Target, DNA-3-methyladenine glycosylase II from Actinomycetes: MTATATAAHAYLADSEPVFARLIDTYGPQNPFAWHDGGRTGSSRFAAMVLHIVGQRTSALAGFTLFDRIADATGGIPSAEGVLGLGADRLRGFGLPQTKTQCLLDFAHAQTTGSIDVEAMDKDDDTTVLEALTAIRGIGRWSAQAFLMRQLHRPDVLPPEDMGIRQAVAQEWRRAQPPTAGEVRSAAEAWSPYRSYASALLWRSLKPVGELSDPKARALEHLAQQTGTPEARRARRARP

Starting nanobody, numbered sequentially along its chain: QVQLQESGGGLVQPGGSLRLSCAASGTTFSLGAMGWYRQAPGKERELVASITRRGNTEYAESVEGRFTISRDNVKNTLYLQMNSLKPEDTAMYYCRDYFHKSWGQGTQVTVSS

Computed backbone of the complex, before any changes:
Amino acid sequence: MTATATAAHAYLADSEPVFARLIDTYGPQNPFAWHDGGRTGSSRFAAMVLHIVGQRTSALAGFTLFDRIADATGGIPSAEGVLGLGADRLRGFGLPQTKTQCLLDFAHAQTTGSIDVEAMDKDDDTTVLEALTAIRGIGRWSAQAFLMRQLHRPDVLPPEDMGIRQAVAQEWRRAQPPTAGEVRSAAEAWSPYRSYASALLWRSLKPVGELSDPKARALEHLAQQTGTPEARRARRARP
Amino acid sequence: QVQLQESGGGLVQPGGSLRLSCAASGTTFSLGAMGWYRQAPGKERELVASITRRGNTEYAESVEGRFTISRDNVKNTLYLQMNSLKPEDTAMYYCRDYFHKSWGQGTQVTVSS
Repeated sequence: MTATATAAHAYLADSEPVFARLIDTYGPQNPFAWHDGGRTGSSRFAAMVLHIVGQRTSALAGFTLFDRIADATGGIPSAEGVLGLGADRLRGFGLPQTKTQCLLDFAHAQTTGSIDVEAMDKDDDTTVLEALTAIRGIGRWSAQAFLMRQLHRPDVLPPEDMGIRQAVAQEWRRAQPPTAGEVRSAAEAWSPYRSYASALLWRSLKPVGELSDPKARALEHLAQQTGTPEARRARRARP
Repeated sequence: QVQLQESGGGLVQPGGSLRLSCAASGTTFSLGAMGWYRQAPGKERELVASITRRGNTEYAESVEGRFTISRDNVKNTLYLQMNSLKPEDTAMYYCRDYFHKSWGQGTQVTVSS
């Protein structure tokens, strides 16, 4: 665990008794873990493609769509490769029109340099969030996930996230989930380590011994399926 | 390395009060977050109250409004003021140091007429 992670958990435990208890129960959490199954390598562009195709769907469906794009581009998707596929091929993979246009707009912005997700280390969190969400179809949650998973920013908490709101209700024993505004206000006290607070809250939604990250669960499921000859034959038989 | 010693338990009538103390020794710096837990016979150990280094608190629903956790950072001592005691509060009460992951040996609280 890094010096920053140690400081973050100590700060949260000193400030909030709920976090002290969650750390005692679940151990320290890594908000920066990226459970992509090796799909995106070091490419932040490809990581954002995975975020986009996974919006409002299951992690497993997101992996399936990503894999079709990766196969068609011959490897980890580049902005040029995605543009070269075009709208008809992307829709043919099962992407709805809005995600198709979003991917093409994002890839175009990357190739022209109007955005450069590979070079955002010096940009502050607000600048990154605004640049990404300016692309129609990139949701705020995907941009916040990118800040955490790709840029390793320590101070990200998405107050609209249903998991965060449910965890706050659960752990502070509230009769009803707080509003996003109430979460945003309470979370001010957790700055500058709100990413670690987010990870602890997400972790609290599953019992000890269960994976909490939806992508991690999807990878576990896929690993079990690829081990059987019947499952492999069924996948190859499908167009 | 950190040793915790609870005291202040005993027998009390319903509606009565007790004040538990937990003295910590064997550390060269102030304690972090701490908590009081309890275990009745045949039940799992459960959180009663916890307090951060900065004094922020949480309480189990069953004791909220009746119990008050506090700490003295100079003496490295944790307290639990228990008012309006009920027979359901009968348990062995344990002090927990979250940072050192240490438990005390416990102090018995018995509420009966």

All structures and binding outcomes reported here were computed, and none was measured.

## Design 1

The mutations p.Ser50Gln + p.Arg54Leu gave a large predicted loss against the starting nanobody, which remained the running best. In the binder's CDR2, Ser50 had only grazed target Pro17, while Arg54 had rested against target Asp14. Leucine removed a positive charge beside that acidic residue, and glutamine added bulk. Either could have mattered, but the mutant could not be placed reliably on the target.

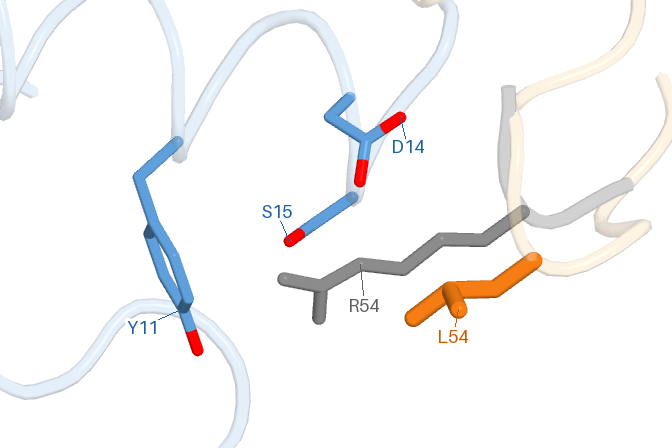
The p.Arg54Leu site near target Tyr11, Asp14 and Ser15, with the old side chain in gray, the new one in orange and target residues in blue. Dashes in these pictures mark polar contacts in a single prediction; the text follows the consensus of the predictions, so the two can differ.

## Design 2

With p.Arg54Gly + p.Tyr98Asp, predicted affinity was far lower. Binder Arg54 had contacted target Asp14, and Tyr98 in CDR3 had lain against target Ala20 and Asp24. No dependable binding geometry emerged. Replacing an aromatic ring with a carboxylate near Asp24 plausibly traded packing for repulsion, although the loss of the arginine may also have contributed.

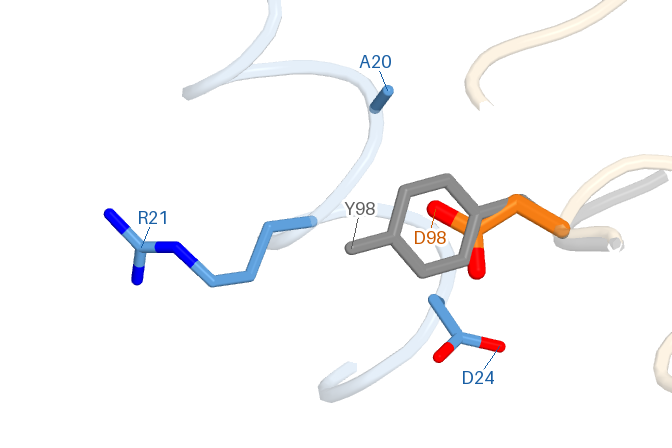
The p.Tyr98Asp mutation, overlaid on the earlier pose, with target Ala20, Arg21 and Asp24.

## Design 3

The p.Thr52Arg + p.Thr57Ile design came out far behind in the prediction. Binder Thr52 had hydrogen-bonded to the backbone of target Asp14 and fitted against Asp14, Glu16 and Pro17, whereas binder Thr57 had scarcely reached Pro17. The new contacts were uncertain, but a long arginine may have been hard to accommodate in the space that threonine had filled.

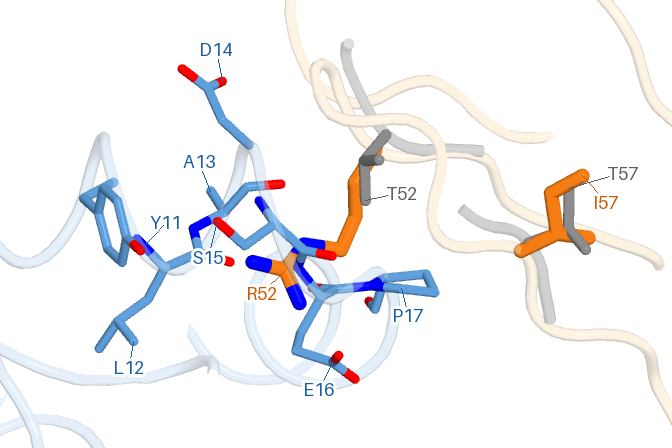
The p.Thr52Arg + p.Thr57Ile mutations, overlaid on the earlier pose, with target residues Tyr11 through Pro17.

## Design 4

The predicted effect of p.Ser50Gly + p.Asn56Glu + p.Arg96Leu + p.Tyr98Ala was strongly negative. Binder Arg96 had formed a salt bridge with target Asp24, which leucine cannot make, and alanine lacked the ring that had met target Ala20 and Asp24. In CDR2, Asn56 had hydrogen-bonded to the backbone of target Ser15, and Ser50 had brushed target Pro17. With four mutations and no trustworthy model of the complex, no single cause could be assigned.

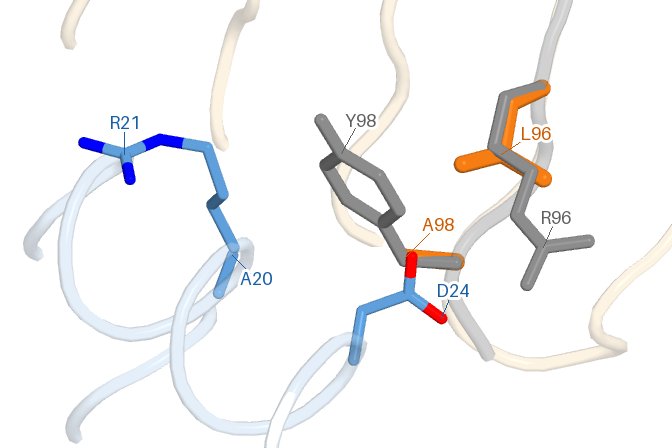
The p.Arg96Leu + p.Tyr98Ala mutations, overlaid on the earlier pose, with target Ala20, Arg21 and Asp24.

## Design 5

Carrying p.Arg53Glu + p.Tyr59Ile, the nanobody was expected to be a much weaker binder. Its Arg53 had formed a salt bridge with target Asp14, while its Tyr59 had made only glancing contact with target Arg173. The mutant's position was unresolved, but reversing the charge opposite Asp14 probably turned an attraction into a repulsion.

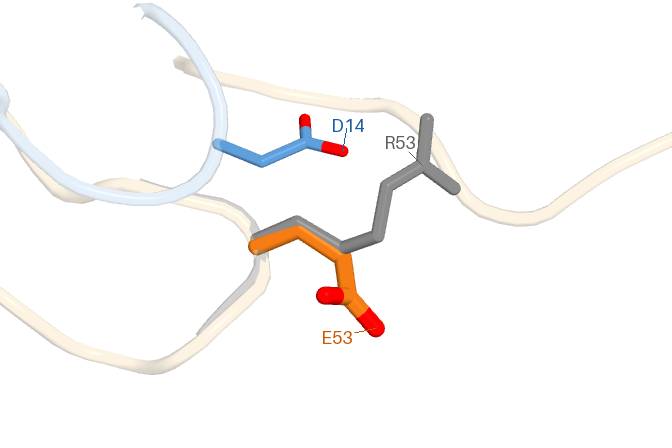
The p.Arg53Glu mutation, overlaid on the earlier pose, with target Asp14.

## Design 6

Combining p.Ser50Glu + p.Arg53Glu produced a large predicted loss. Binder Arg53 again gave up its salt bridge to target Asp14, and a second carboxylate replaced the small serine beside target Pro17. The complex could not be modelled with confidence. Together with design 5, this suggested that an acid suited position 53 poorly, although that mutation was never tested alone.

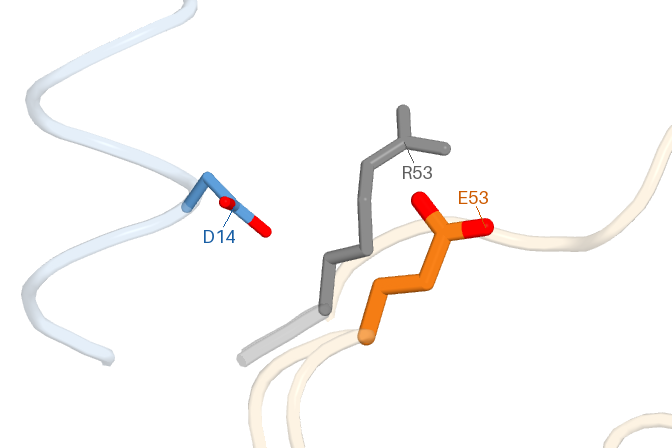
The p.Arg53Glu site with target Asp14.

## Design 7

For p.Met34Leu + p.Arg54Lys, predicted affinity was higher, and both mutations were carried forward in the new running best. Binder residue 34, in CDR1, had no consistent target contact as either methionine or leucine. Lys54 kept the positive charge but only skimmed target Asp14 and Ser15, where arginine had pressed against Asp14. These contacts did not explain the gain, and neither mutation could be credited separately.

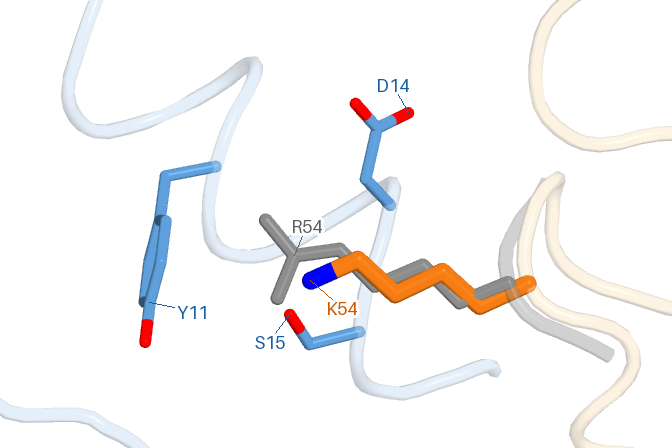
The p.Arg54Lys site with target Tyr11, Asp14 and Ser15.

## Design 8

The set p.Thr52Val + p.Arg53Lys + p.Arg96Lys + p.Tyr98Met came out far behind design 7 in the prediction. Binder Val52 contacted target Ala13, Asp14, Ser15 and Pro17 without threonine's hydrogen bond, and binder Lys53 still touched Asp14 but formed no salt bridge. In CDR3, Lys96 preserved the bridge to target Asp24, whereas Met98 reached only Asp24, where tyrosine had also covered target Ala20 and Arg21.

Elsewhere, binder Asn56 lost its hydrogen bond to target Ser15, and binder Tyr37 gained one to target Asp24. Binder Lys54 gained a backbone-to-backbone hydrogen bond with target Asp14 and packing against Ser15. The additions apparently did not offset the losses, so seemingly conservative mutations proved costly together.

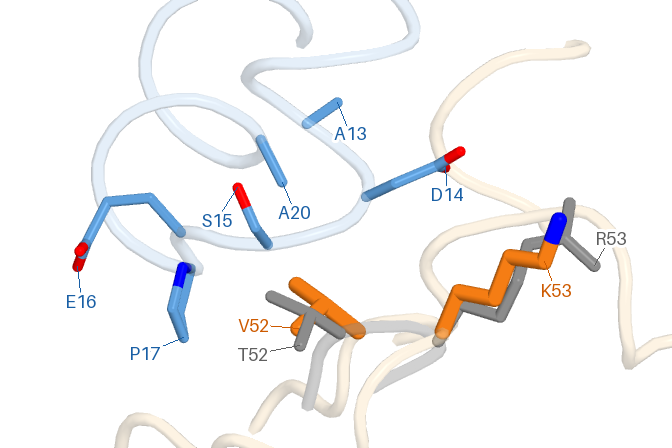
The p.Thr52Val + p.Arg53Lys sites with target Ala13 through Pro17 and Ala20.

## Design 9

Predicted affinity was much lower for p.Thr52Ile + p.Asn56Ser than for the running best. Binder Thr52 and Asn56 had hydrogen-bonded to the target backbone at Asp14 and Ser15, respectively. Isoleucine has no hydroxyl, and serine has a shorter reach than asparagine, but without a credible pose the cause of the loss remained open.

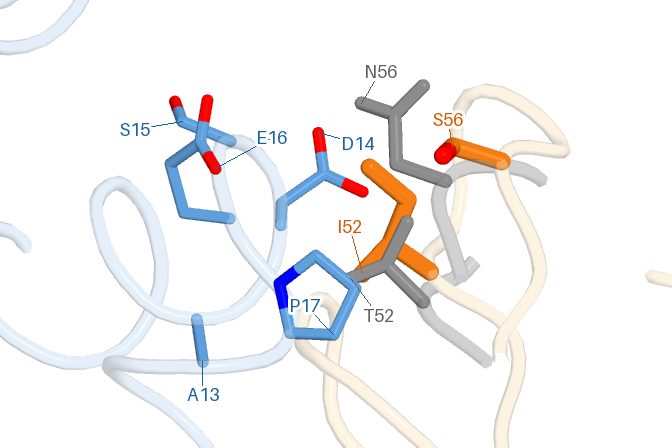
The p.Thr52Ile + p.Asn56Ser sites with target Ala13 through Pro17.

## Design 10

The mutations p.Ala33Met + p.Lys54His + p.Asn56Asp + p.Glu58Met had a negative predicted effect. The nanobody adopted a different pose. Its Glu58 had contacted target Pro17 and formed a salt bridge with Arg21, whereas Met58 lay against target Met1 and His9. Binder Met33 met target Ala13 and Ile23, where alanine had only brushed Ala13 and Ala20.

Binder His54 and Asp56 left the region of target Asp14 and Ser15 for marginal contacts with target Asp24 and Gly27, respectively. The altered charges in CDR2 may have weakened the preference for the original orientation.

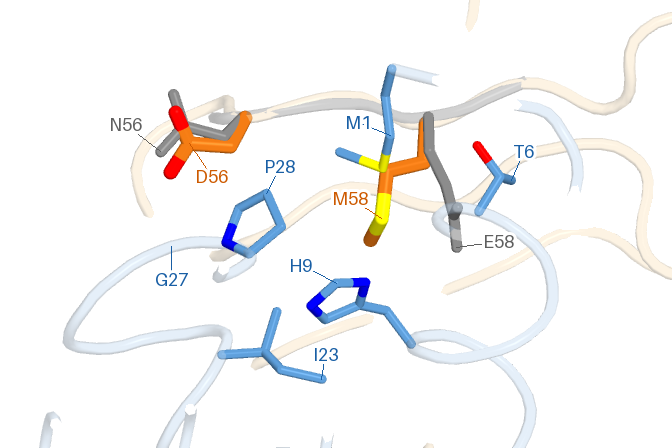
The p.Asn56Asp + p.Glu58Met sites, with the old binder overlaid on the new pose, near target Met1, Thr6, His9, Ile23, Gly27 and Pro28.

## Design 11

A large predicted loss followed p.Thr52Tyr + p.Glu58Ile. A bulky ring replaced the compact binder threonine beside target Asp14, Glu16 and Pro17, and isoleucine removed the carboxylate that had paired with target Arg21. Crowding and the missing salt bridge were both plausible causes, though the modelled complex was too uncertain to distinguish them.

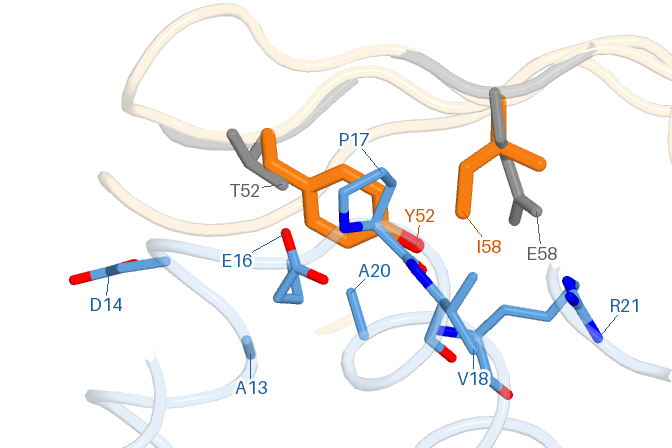
The p.Thr52Tyr + p.Glu58Ile mutations, overlaid on the earlier pose, with target residues including Asp14, Glu16, Pro17 and Arg21.

## Design 12

The p.Thr52Ser + p.Arg53Phe + p.Asn56Ser + p.Glu58Ser design was expected to be a far weaker binder. It removed the CDR2 charges that had paired with target Asp14 and Arg21, and trimmed the side chains that had bonded to the target backbone at Asp14 and Ser15. No reliable placement was found. The loss of both salt bridges was a likely contributor.

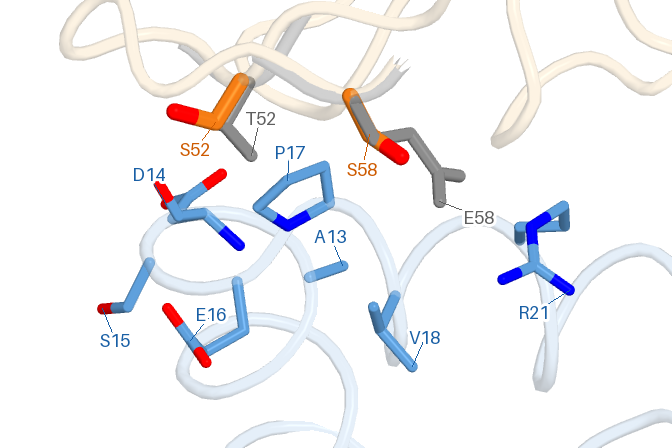
The p.Thr52Ser + p.Glu58Ser mutations, overlaid on the earlier pose, with target Ala13 through Val18 and Arg21.

## Design 13

With p.Phe29Glu + p.Thr52Ile + p.Asn56Ser + p.Phe99Gln, the nanobody came out far ahead in the prediction, and all four mutations entered the running best. Binder Ile52 lay against target Ser15, Glu16 and Pro17, and binder Ser56 against Pro17, so packing replaced their hydrogen bonds to the target backbone. Binder Lys54 settled against target Ser15, while binder Arg53 lost its packing against target Asp14 but kept the salt bridge.

This design differed from design 9 only by p.Phe29Glu + p.Phe99Gln, so one or both of those accounted for the reversal. Neither position touched the target consistently before or after, leaving the result unexplained by direct contact. Polar residues in place of these phenylalanines may have changed how the CDR1 and CDR3 loops were arranged.

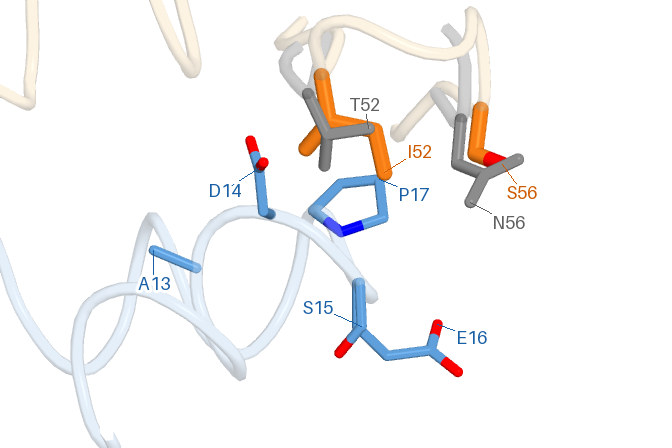
The p.Thr52Ile + p.Asn56Ser sites with target Ala13, Asp14, Ser15, Glu16 and Pro17.

## Design 14

Relative to design 13, the predicted effect of p.Ser50Met + p.Ile52Leu + p.Arg53Asn + p.Ser56Met was strongly negative. Binder Ile52 and Ser56 had rested against target Pro17, with Ser50 just within reach, and binder Arg53 had paired with target Asp14. The new contacts could not be established. Two methionines and a differently branched leucine may have disturbed the fit around Pro17, while neutral asparagine could not sustain the salt bridge.

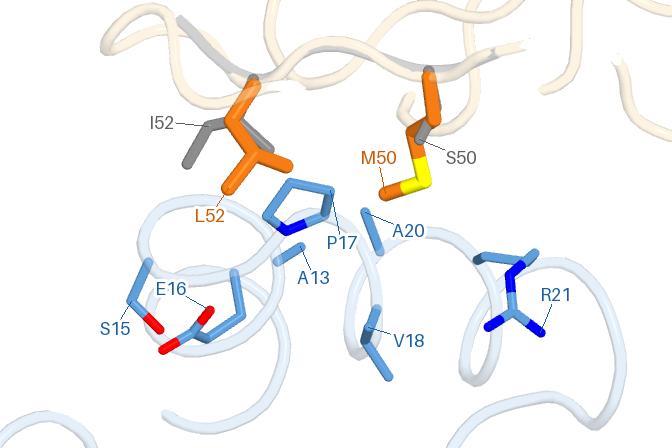
The p.Ser50Met + p.Ile52Leu mutations, overlaid on the earlier pose, with target residues including Ser15, Glu16, Pro17 and Arg21.

## Design 15

The pair p.Lys54Arg + p.Lys101Phe gave much lower predicted affinity and was not retained. Binder Arg54 hydrogen-bonded to the backbone of target Asp14, where lysine had leaned on Ser15. In CDR3, Phe101 grazed target Asp24, whereas Lys101 had made no lasting contact. These modest changes did not account for the size of the loss. A preference for lysine at position 54 would agree with design 7, but neither design isolated it.

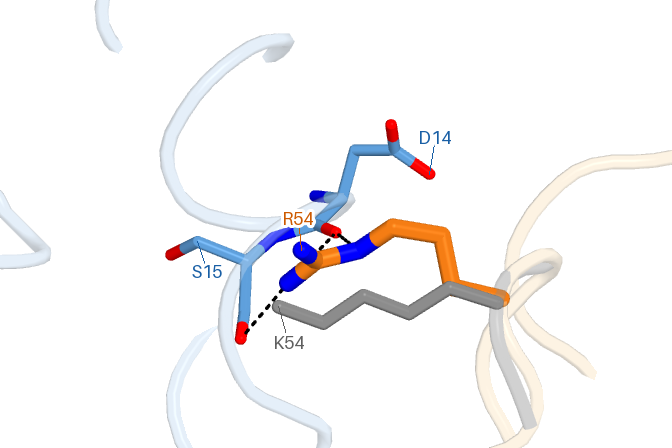
The p.Lys54Arg site with target Asp14 and Ser15.

## What the predictions favored

Design 13 was the overall best, with far higher predicted affinity than the starting nanobody and a confidently modelled interface. It carried p.Phe29Glu + p.Met34Leu + p.Thr52Ile + p.Arg54Lys + p.Asn56Ser + p.Phe99Gln.

Final sequence: QVQLQESGGGLVQPGGSLRLSCAASGTTESLGALGWYRQAPGKERELVASIIRKGSTEYAESVEGRFTISRDNVKNTLYLQMNSLKPEDTAMYYCRDYQHKSWGQGTQVTVSS

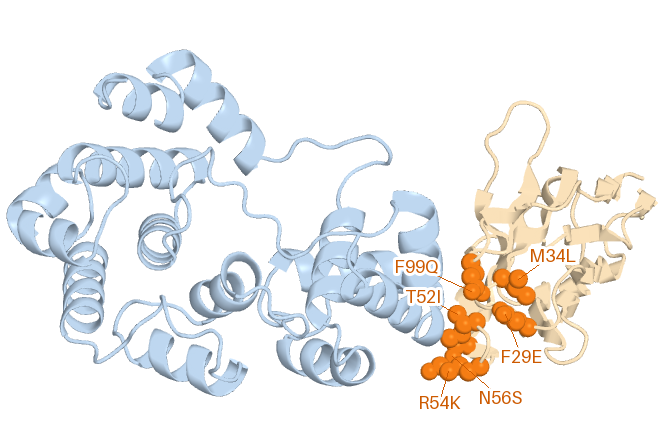
The whole final complex, with the target in pale blue, the binder in pale orange and side chains that differ from the start as orange spheres.

The predictions favored a binder that complemented the charges on the target's mostly helical stretch from Asp14 to Asp24. Binder Arg53 and Arg96 paired with those two aspartates, and binder Glu58 with target Arg21. Target Arg173, in a loop, added a salt bridge with binder Glu64 and a hydrogen bond to the backbone of binder Tyr59.

Close packing accompanied these charge pairs. Binder Ile52 and the small Ser56 met target Pro17, binder Lys54 met target Ser15, framework Leu47 met target Arg21, and the aromatic binder Tyr98 spanned target Ala20, Arg21 and Asp24. The Ile52 and Ser56 pair was favored only when accompanied by the polar Glu29 and Gln99.

The predictions disfavored designs that replaced binder Arg53, Glu58 or Tyr98, enlarged Ser50, put arginine or tyrosine at position 52, or removed the positive charge at position 54. Because every design combined mutations, each of these single-position preferences remained an inference.